Engineer: The target is an HPr family phosphocarrier protein from Ezakiella.

Target sequence: MIEREFTITDSIGIHARPAALLVNMVKGLGLDVEIEKNGKTAKANSLIGLMGLAAKAGDTIKVRLADGNEEALDKIMEFLKENL

Starting minibinder: DKKGYFTFKYDKKKNELTVRPSKRKLNKKEKKKFMKLFGVSEEFVENMQPQYALDQYIKILALIKEKKIKPKIYPSPSVSPKQRKEAVKLIENQ

The predicted pose of the binder on its target:
């Protein structure tokens, strides 16, 4: 298990378009990815789950991969920087 | 994209959900019906009210797909035809 933190900069937060793009990316990777905010977790392959986190600008989230795939985590973090 | 509310009506016989923009939020009875229909928490339903209209539209599309319900959705005028097309594509690619 590896994890990294990200602080959201998008003024709307995790809204529907970037959330759906993230879901599609995570599904394409075929990995078990979790997003956590303030102890509440969601699978990153679930749009309803991600939107349910209600993450806003300034919130810090944790991105967690079960298998220690640092290369995949780097790609996910780059996506977050570019889209959130 | 504007914040707004929605109303809904579920027709059991047709397995069809009508969704319309609304000036008021769902009342307690309507929230319970929505929760039961989609298997979602009260917090989830409350977080949809009020919500950006495009976000509400996308969430409803995702819920309907998950439950295989026939949609009859009249999205807010603030959700453009282009935005509706994009939203459908995003959910179909899930």

Analyst: All structures and binding outcomes here are computed predictions, not measurements.

Engineer: Suppose the starting binder takes F44W, E86R and N93R. Would that be an upgrade?

Analyst: No, a predicted downgrade, so the start remains the incumbent. No reliable bound structure emerges. Originally, binder Phe44 rests against target Ile48, and Glu86 forms a salt bridge with target Arg17. Arginine at 86 could repel that partner, though these edits cannot be judged separately.

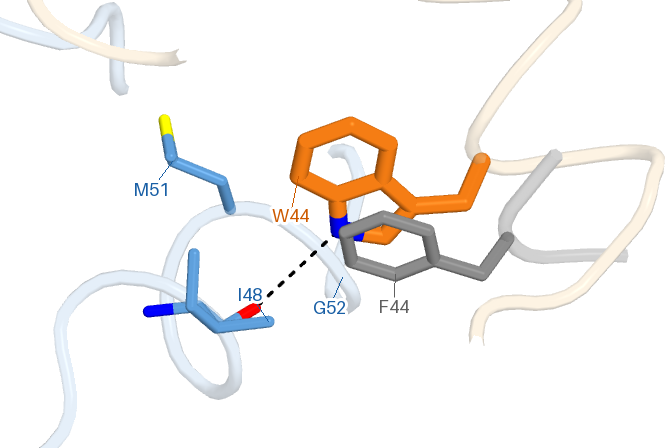
F44W near target Ile48, Met51 and Gly52, with the old side chain gray, the new orange and target residues blue. Throughout, dashed lines are the polar contacts of just the one model drawn; a bond that most other predictions lack is treated as absent in the text.

Engineer: Does binding get worse or better with E43H, I58V and N93H?

Analyst: Worse, the predictions say. In helix 2, His43 replaces a salt bridge to target Lys40 with a hydrogen bond and packing. Val58 still meets target Ala16, while binder Leu90 loses target Arg17. Weaker charge pairing may contribute.

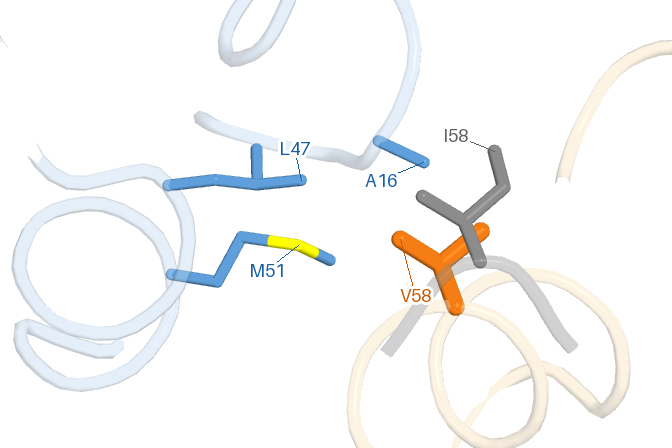
I58V near target Ala16, Leu47 and Met51.

Engineer: True or false: against the incumbent, K9E, K59I and S78D change binding very little.

Analyst: False; predicted binding improves greatly, making this the incumbent. In helix 3, Lys59 lay against target Met51, whereas Ile59 packs against target Ala16. Binder Asp55 gains a hydrogen bond to target Arg17's backbone. A nonpolar side chain plausibly suits this greasy patch. Positions 9 and 78 make no lasting contact, but no edit is isolated.

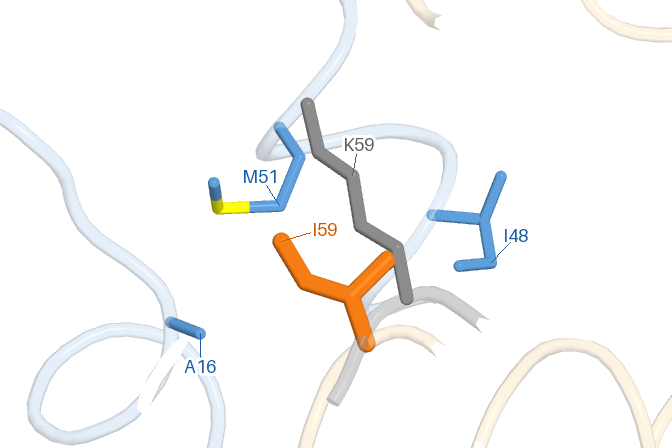
K59I near target Ala16, Ile48 and Met51.

Engineer: Is binding lost with I58V, E86P and L90V?

Analyst: Yes, predicted binding declines sharply, with no dependable pose. Proline removes the charge that pairs with target Arg17 and may distort helix 4. Valine also shortens binder Leu90, which covers target Ala20 and Leu21.

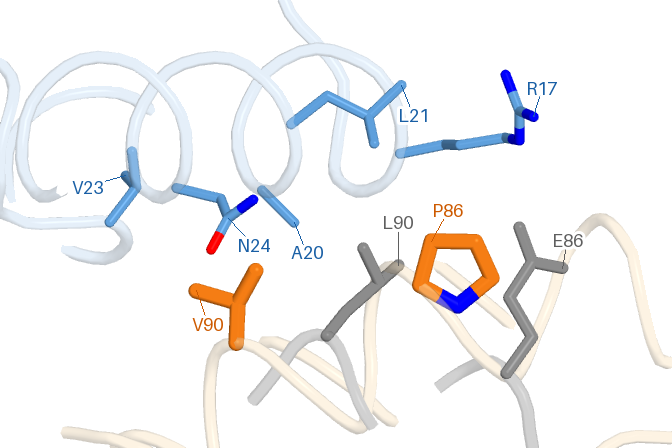
L90V and E86P near target Arg17, Ala20, Leu21 and Asn24.

Engineer: What's the verdict on N47F, D55N and L90A?

Analyst: Unfavorable: much weaker predicted binding, and no trustworthy complex. The incumbent's Asp55 hydrogen-bonds to target His15 and the backbone of Ala16 and Arg17. Neutral asparagine may hold those groups less well, and alanine removes most of binder Leu90's packing surface.

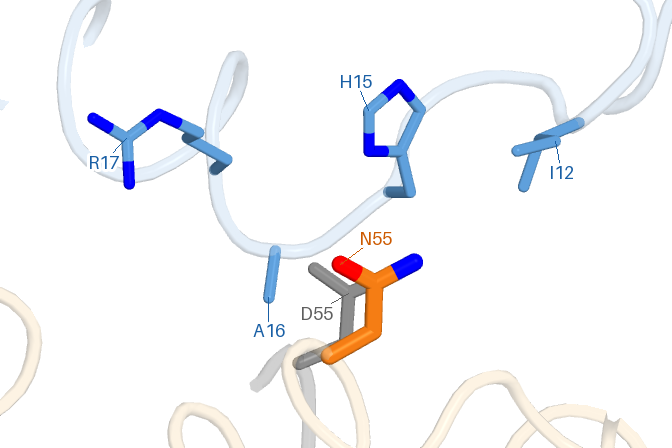
D55N near target His15, Ala16 and Arg17.

Engineer: Would swapping in T18V, M48F and I59V be an upgrade?

Analyst: No, a computed downgrade. Binder Val59 only grazes target Ala16, where isoleucine packed, suggesting it is too short. Binder Phe44 also loses target Gly52. Binder positions 18 and 48 have no steady contact either way.

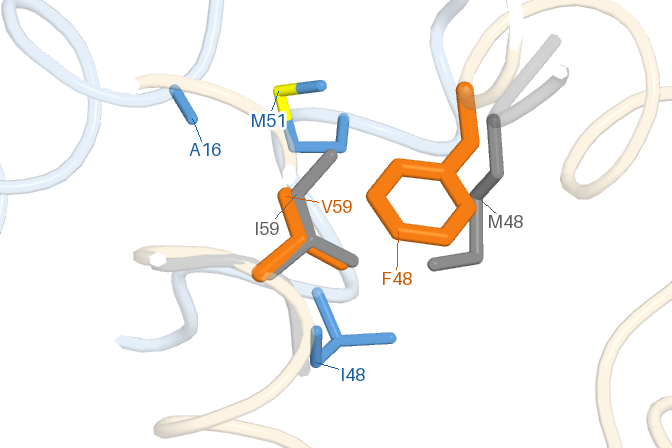
I59V and M48F near target Ala16, Ile48 and Met51.

Engineer: Worse or better with L63I, E86D and L90I?

Analyst: Much worse, as modelled. Binder Asp86 loses the salt bridge to target Arg17, probably for lack of reach, and Ile63 only brushes target Ile48, where leucine packed. Binder Ile90 keeps leucine's contacts, making it a less obvious cause.

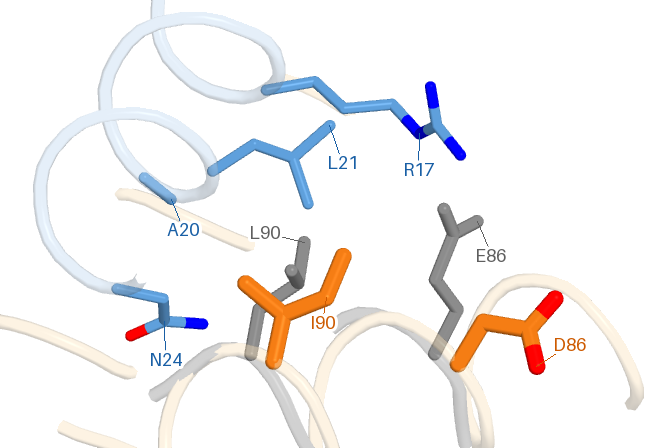
L90I and E86D near target Arg17, Ala20, Leu21 and Asn24.

Engineer: True or false: Y57F, I59V and E66V make little difference.

Analyst: False; predicted binding deteriorates badly, leaving no credible pose. Valine again trims binder Ile59 beside target Ala16. Binder Tyr57 has no steady target contact and Glu66 merely skims target Ile48, so contacts don't explain so large a drop.

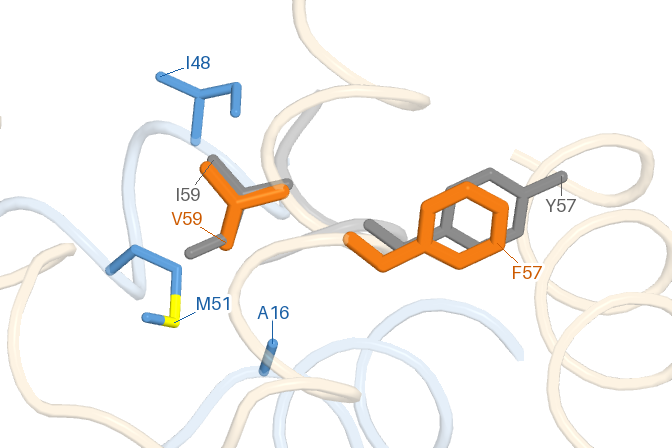
I59V and Y57F near target Ala16, Ile48 and Met51.

Engineer: Is binding lost with E43D, F44A and E86R?

Analyst: Yes, it is predicted to decline. Binder Phe44 covers target Ile48, Met51 and Gly52, which alanine seems too small to do, and Asp43 loses a faint contact with target Lys40. Binder Arg86 leaves target Arg17, which pairs with binder Asp1 and Asp55 instead.

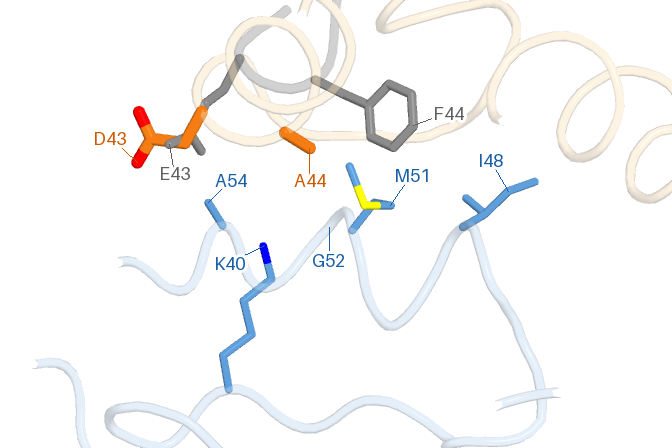
F44A and E43D near target Lys40, Ile48, Met51 and Gly52.

Engineer: What's the verdict on K33E, P50S and E66D?

Analyst: Favorable: much stronger predicted binding, so this candidate becomes the incumbent. Binder Asp66 packs against target Ile48, which glutamate only skimmed. Ser50 brushes target Ile12, and Glu33 makes no steady contact. Binder Glu43 and Asn47 now pack on target Ala54, and Asn47 hydrogen-bonds to target Met51's backbone. Replacing proline may let helix 2 settle closer, though the credit cannot be divided.

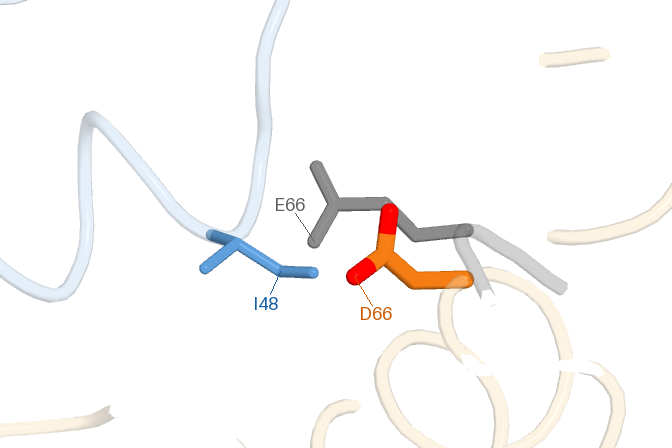
E66D near target Ile48.

Engineer: Suppose we take N47H, L63Y and I91L. An upgrade?

Analyst: No, a predicted downgrade. Binder His47 hydrogen-bonds to the backbone of target Ile14 instead of Met51, while Tyr63 still meets target Ile48. Binder Glu43 loses its bridge to target Lys40 and Phe44 loses target Ile48, suggesting that helix 2 shifts.

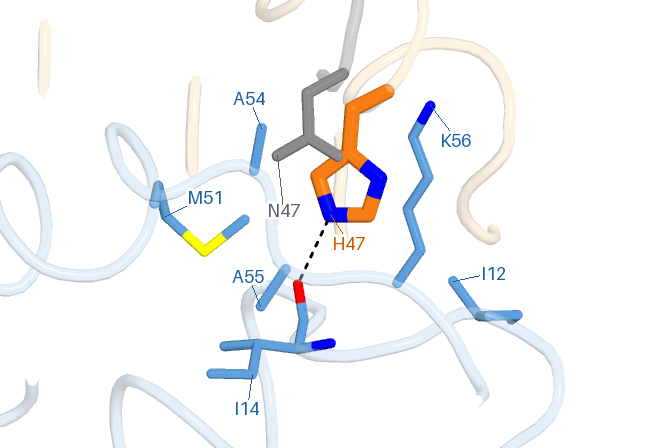
N47H near target Ile14, Met51 and Ala54.

Engineer: Does binding get worse or better with N47W, Y52I and A62M?

Analyst: Far worse in the prediction, with no convincing pose. Tryptophan may be too bulky where binder Asn47 meets target Met51 and Ala54. Isoleucine removes the Tyr52 ring, which lies against target Ile12 and His15, and Met62 might crowd target Leu47 and Ile48.

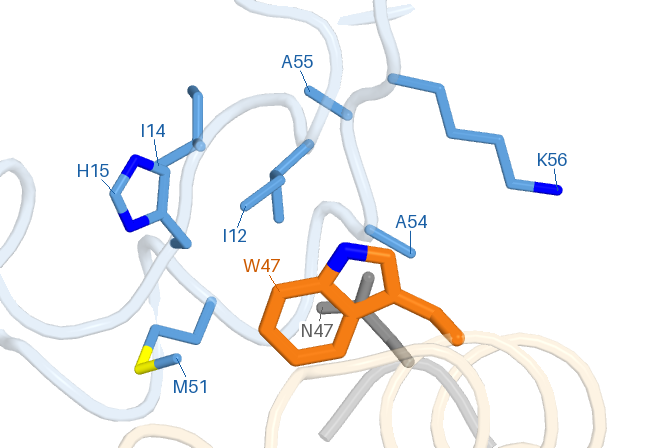
N47W near target Ile14, Met51 and Ala54.

Engineer: True or false: S50T, Q51D and I58V change binding very little.

Analyst: False; computed binding deteriorates steeply. In the binder's loop, Gln51 packs against target Ile12 and His15 and hydrogen-bonds to Ala16's backbone. The shorter aspartate engages only His15. Binder Val58 loses target Arg17, and the contacts that Asn47 made and Glu43's salt bridge disappear.

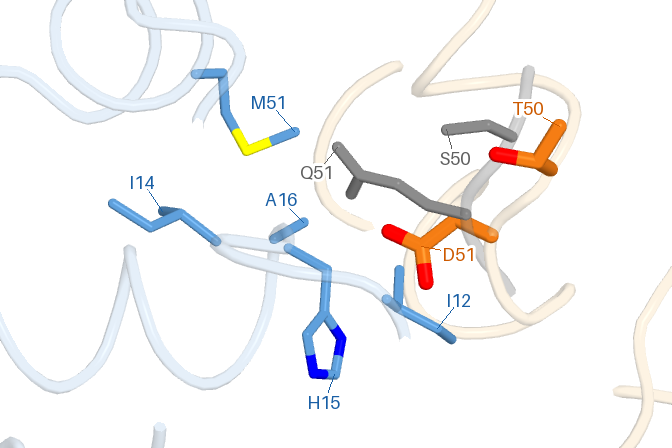
Q51D and S50T near target Ile12, His15 and Ala16.

Engineer: Is binding lost with I58L, L63S and L90F?

Analyst: Yes, predicted binding declines. Binder Leu58 keeps target Ala16 and Arg17, but small, polar Ser63 hardly reaches target Ile48. Binder Phe90 loses target Leu21 and the hydrogen bond to Asn24. Poorer nonpolar packing may outweigh the hydrogen bonds that binder Gln94 gains.

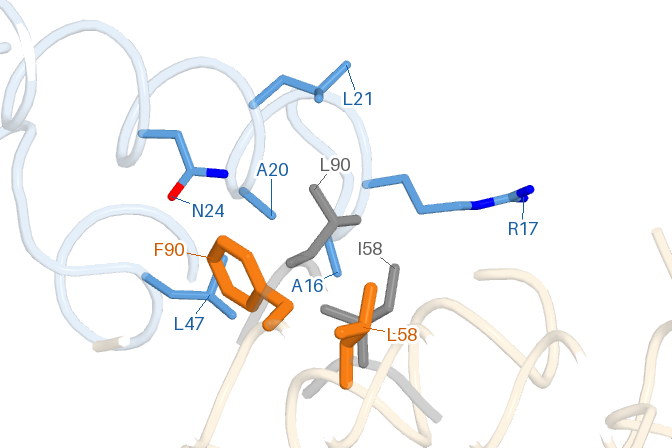
L90F and I58L near target Ala16, Arg17, Ala20, Leu21 and Asn24.

Engineer: What's the verdict on F44V, Q51H and Y52F?

Analyst: Unfavorable: far weaker predicted binding. Binder Val44 only grazes the patch that phenylalanine covered. His51 loses the hydrogen bond to target Ala16's backbone, and Phe52 keeps target Ile12 but loses His15. Each loss could contribute.

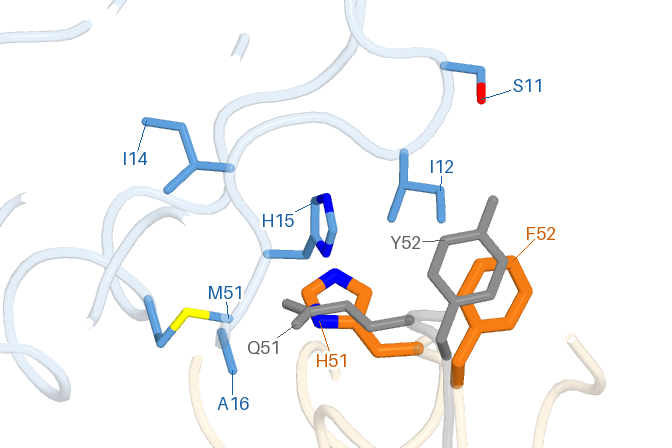
Q51H and Y52F near target Ile12, His15, Ala16 and Met51.

Engineer: Would L54R, I58F and A62G be an upgrade?

Analyst: No, a large predicted downgrade, without a reliable complex. Binder Arg54 would put positive charge near target Arg17, Phe58 may overfill isoleucine's place against target Ala16 and Arg17, and glycine could loosen helix 3.

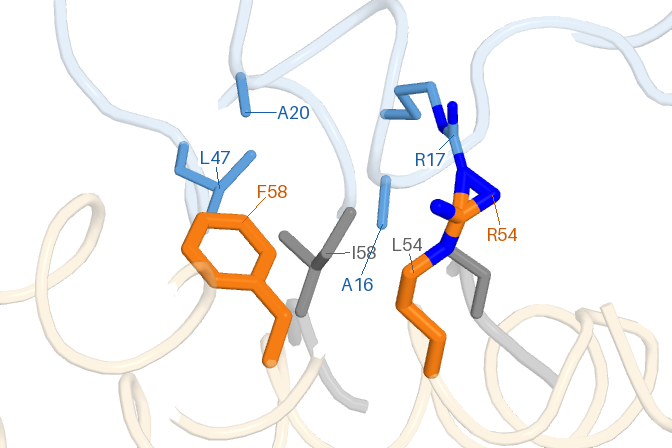
I58F and L54R near target Ala16, Arg17, Ala20 and Leu47.

Engineer: Which design is best overall?

Analyst: The incumbent carrying K9E, K33E, P50S, K59I, E66D and S78D. It has a confidently modelled interface and far better predicted binding than the start.

Final sequence: DKKGYFTFEYDKKKNELTVRPSKRKLNKKEKKEFMKLFGVSEEFVENMQSQYALDQYIIILALIKDKKIKPKIYPSPDVSPKQRKEAVKLIENQ

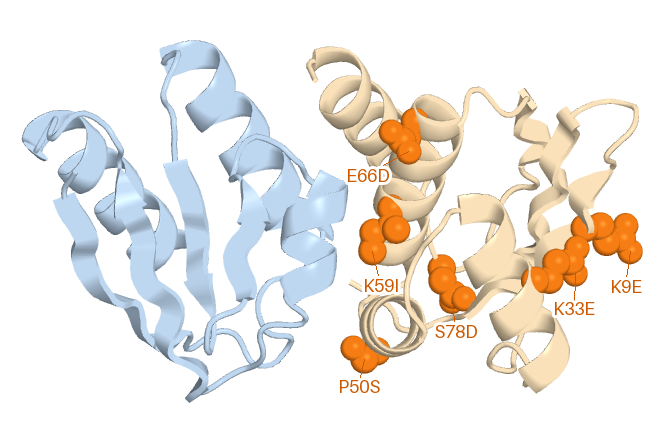
The final complex, with the target pale blue, the binder pale orange and side chains changed from the start as orange spheres.

Engineer: What does this target want from a binder?

Analyst: Every candidate combines edits, so single-position preferences are inferences. The predictions favor well-fitted nonpolar side chains: binder Phe44 and Leu63 against target Ile48, Ile58 and Ile59 against target Ala16, and Leu90 against target Ala20 and Leu21.

They also favor polar groups with the right reach. Binder Glu43 and Glu86 pair with target Lys40 and Arg17. Binder Asn47, Gln51 and Asp55 hydrogen-bond to the target's backbone, while Tyr52 covers target Ile12 and His15. Binder Ser50 and Asp66 belong to a favorable combination.

They disfavor positive charge near target Arg17, shorter side chains at binder positions 44, 51, 58, 59 and 86, bulky rings at 47 and 58, and proline or glycine at the helical positions 86 and 62.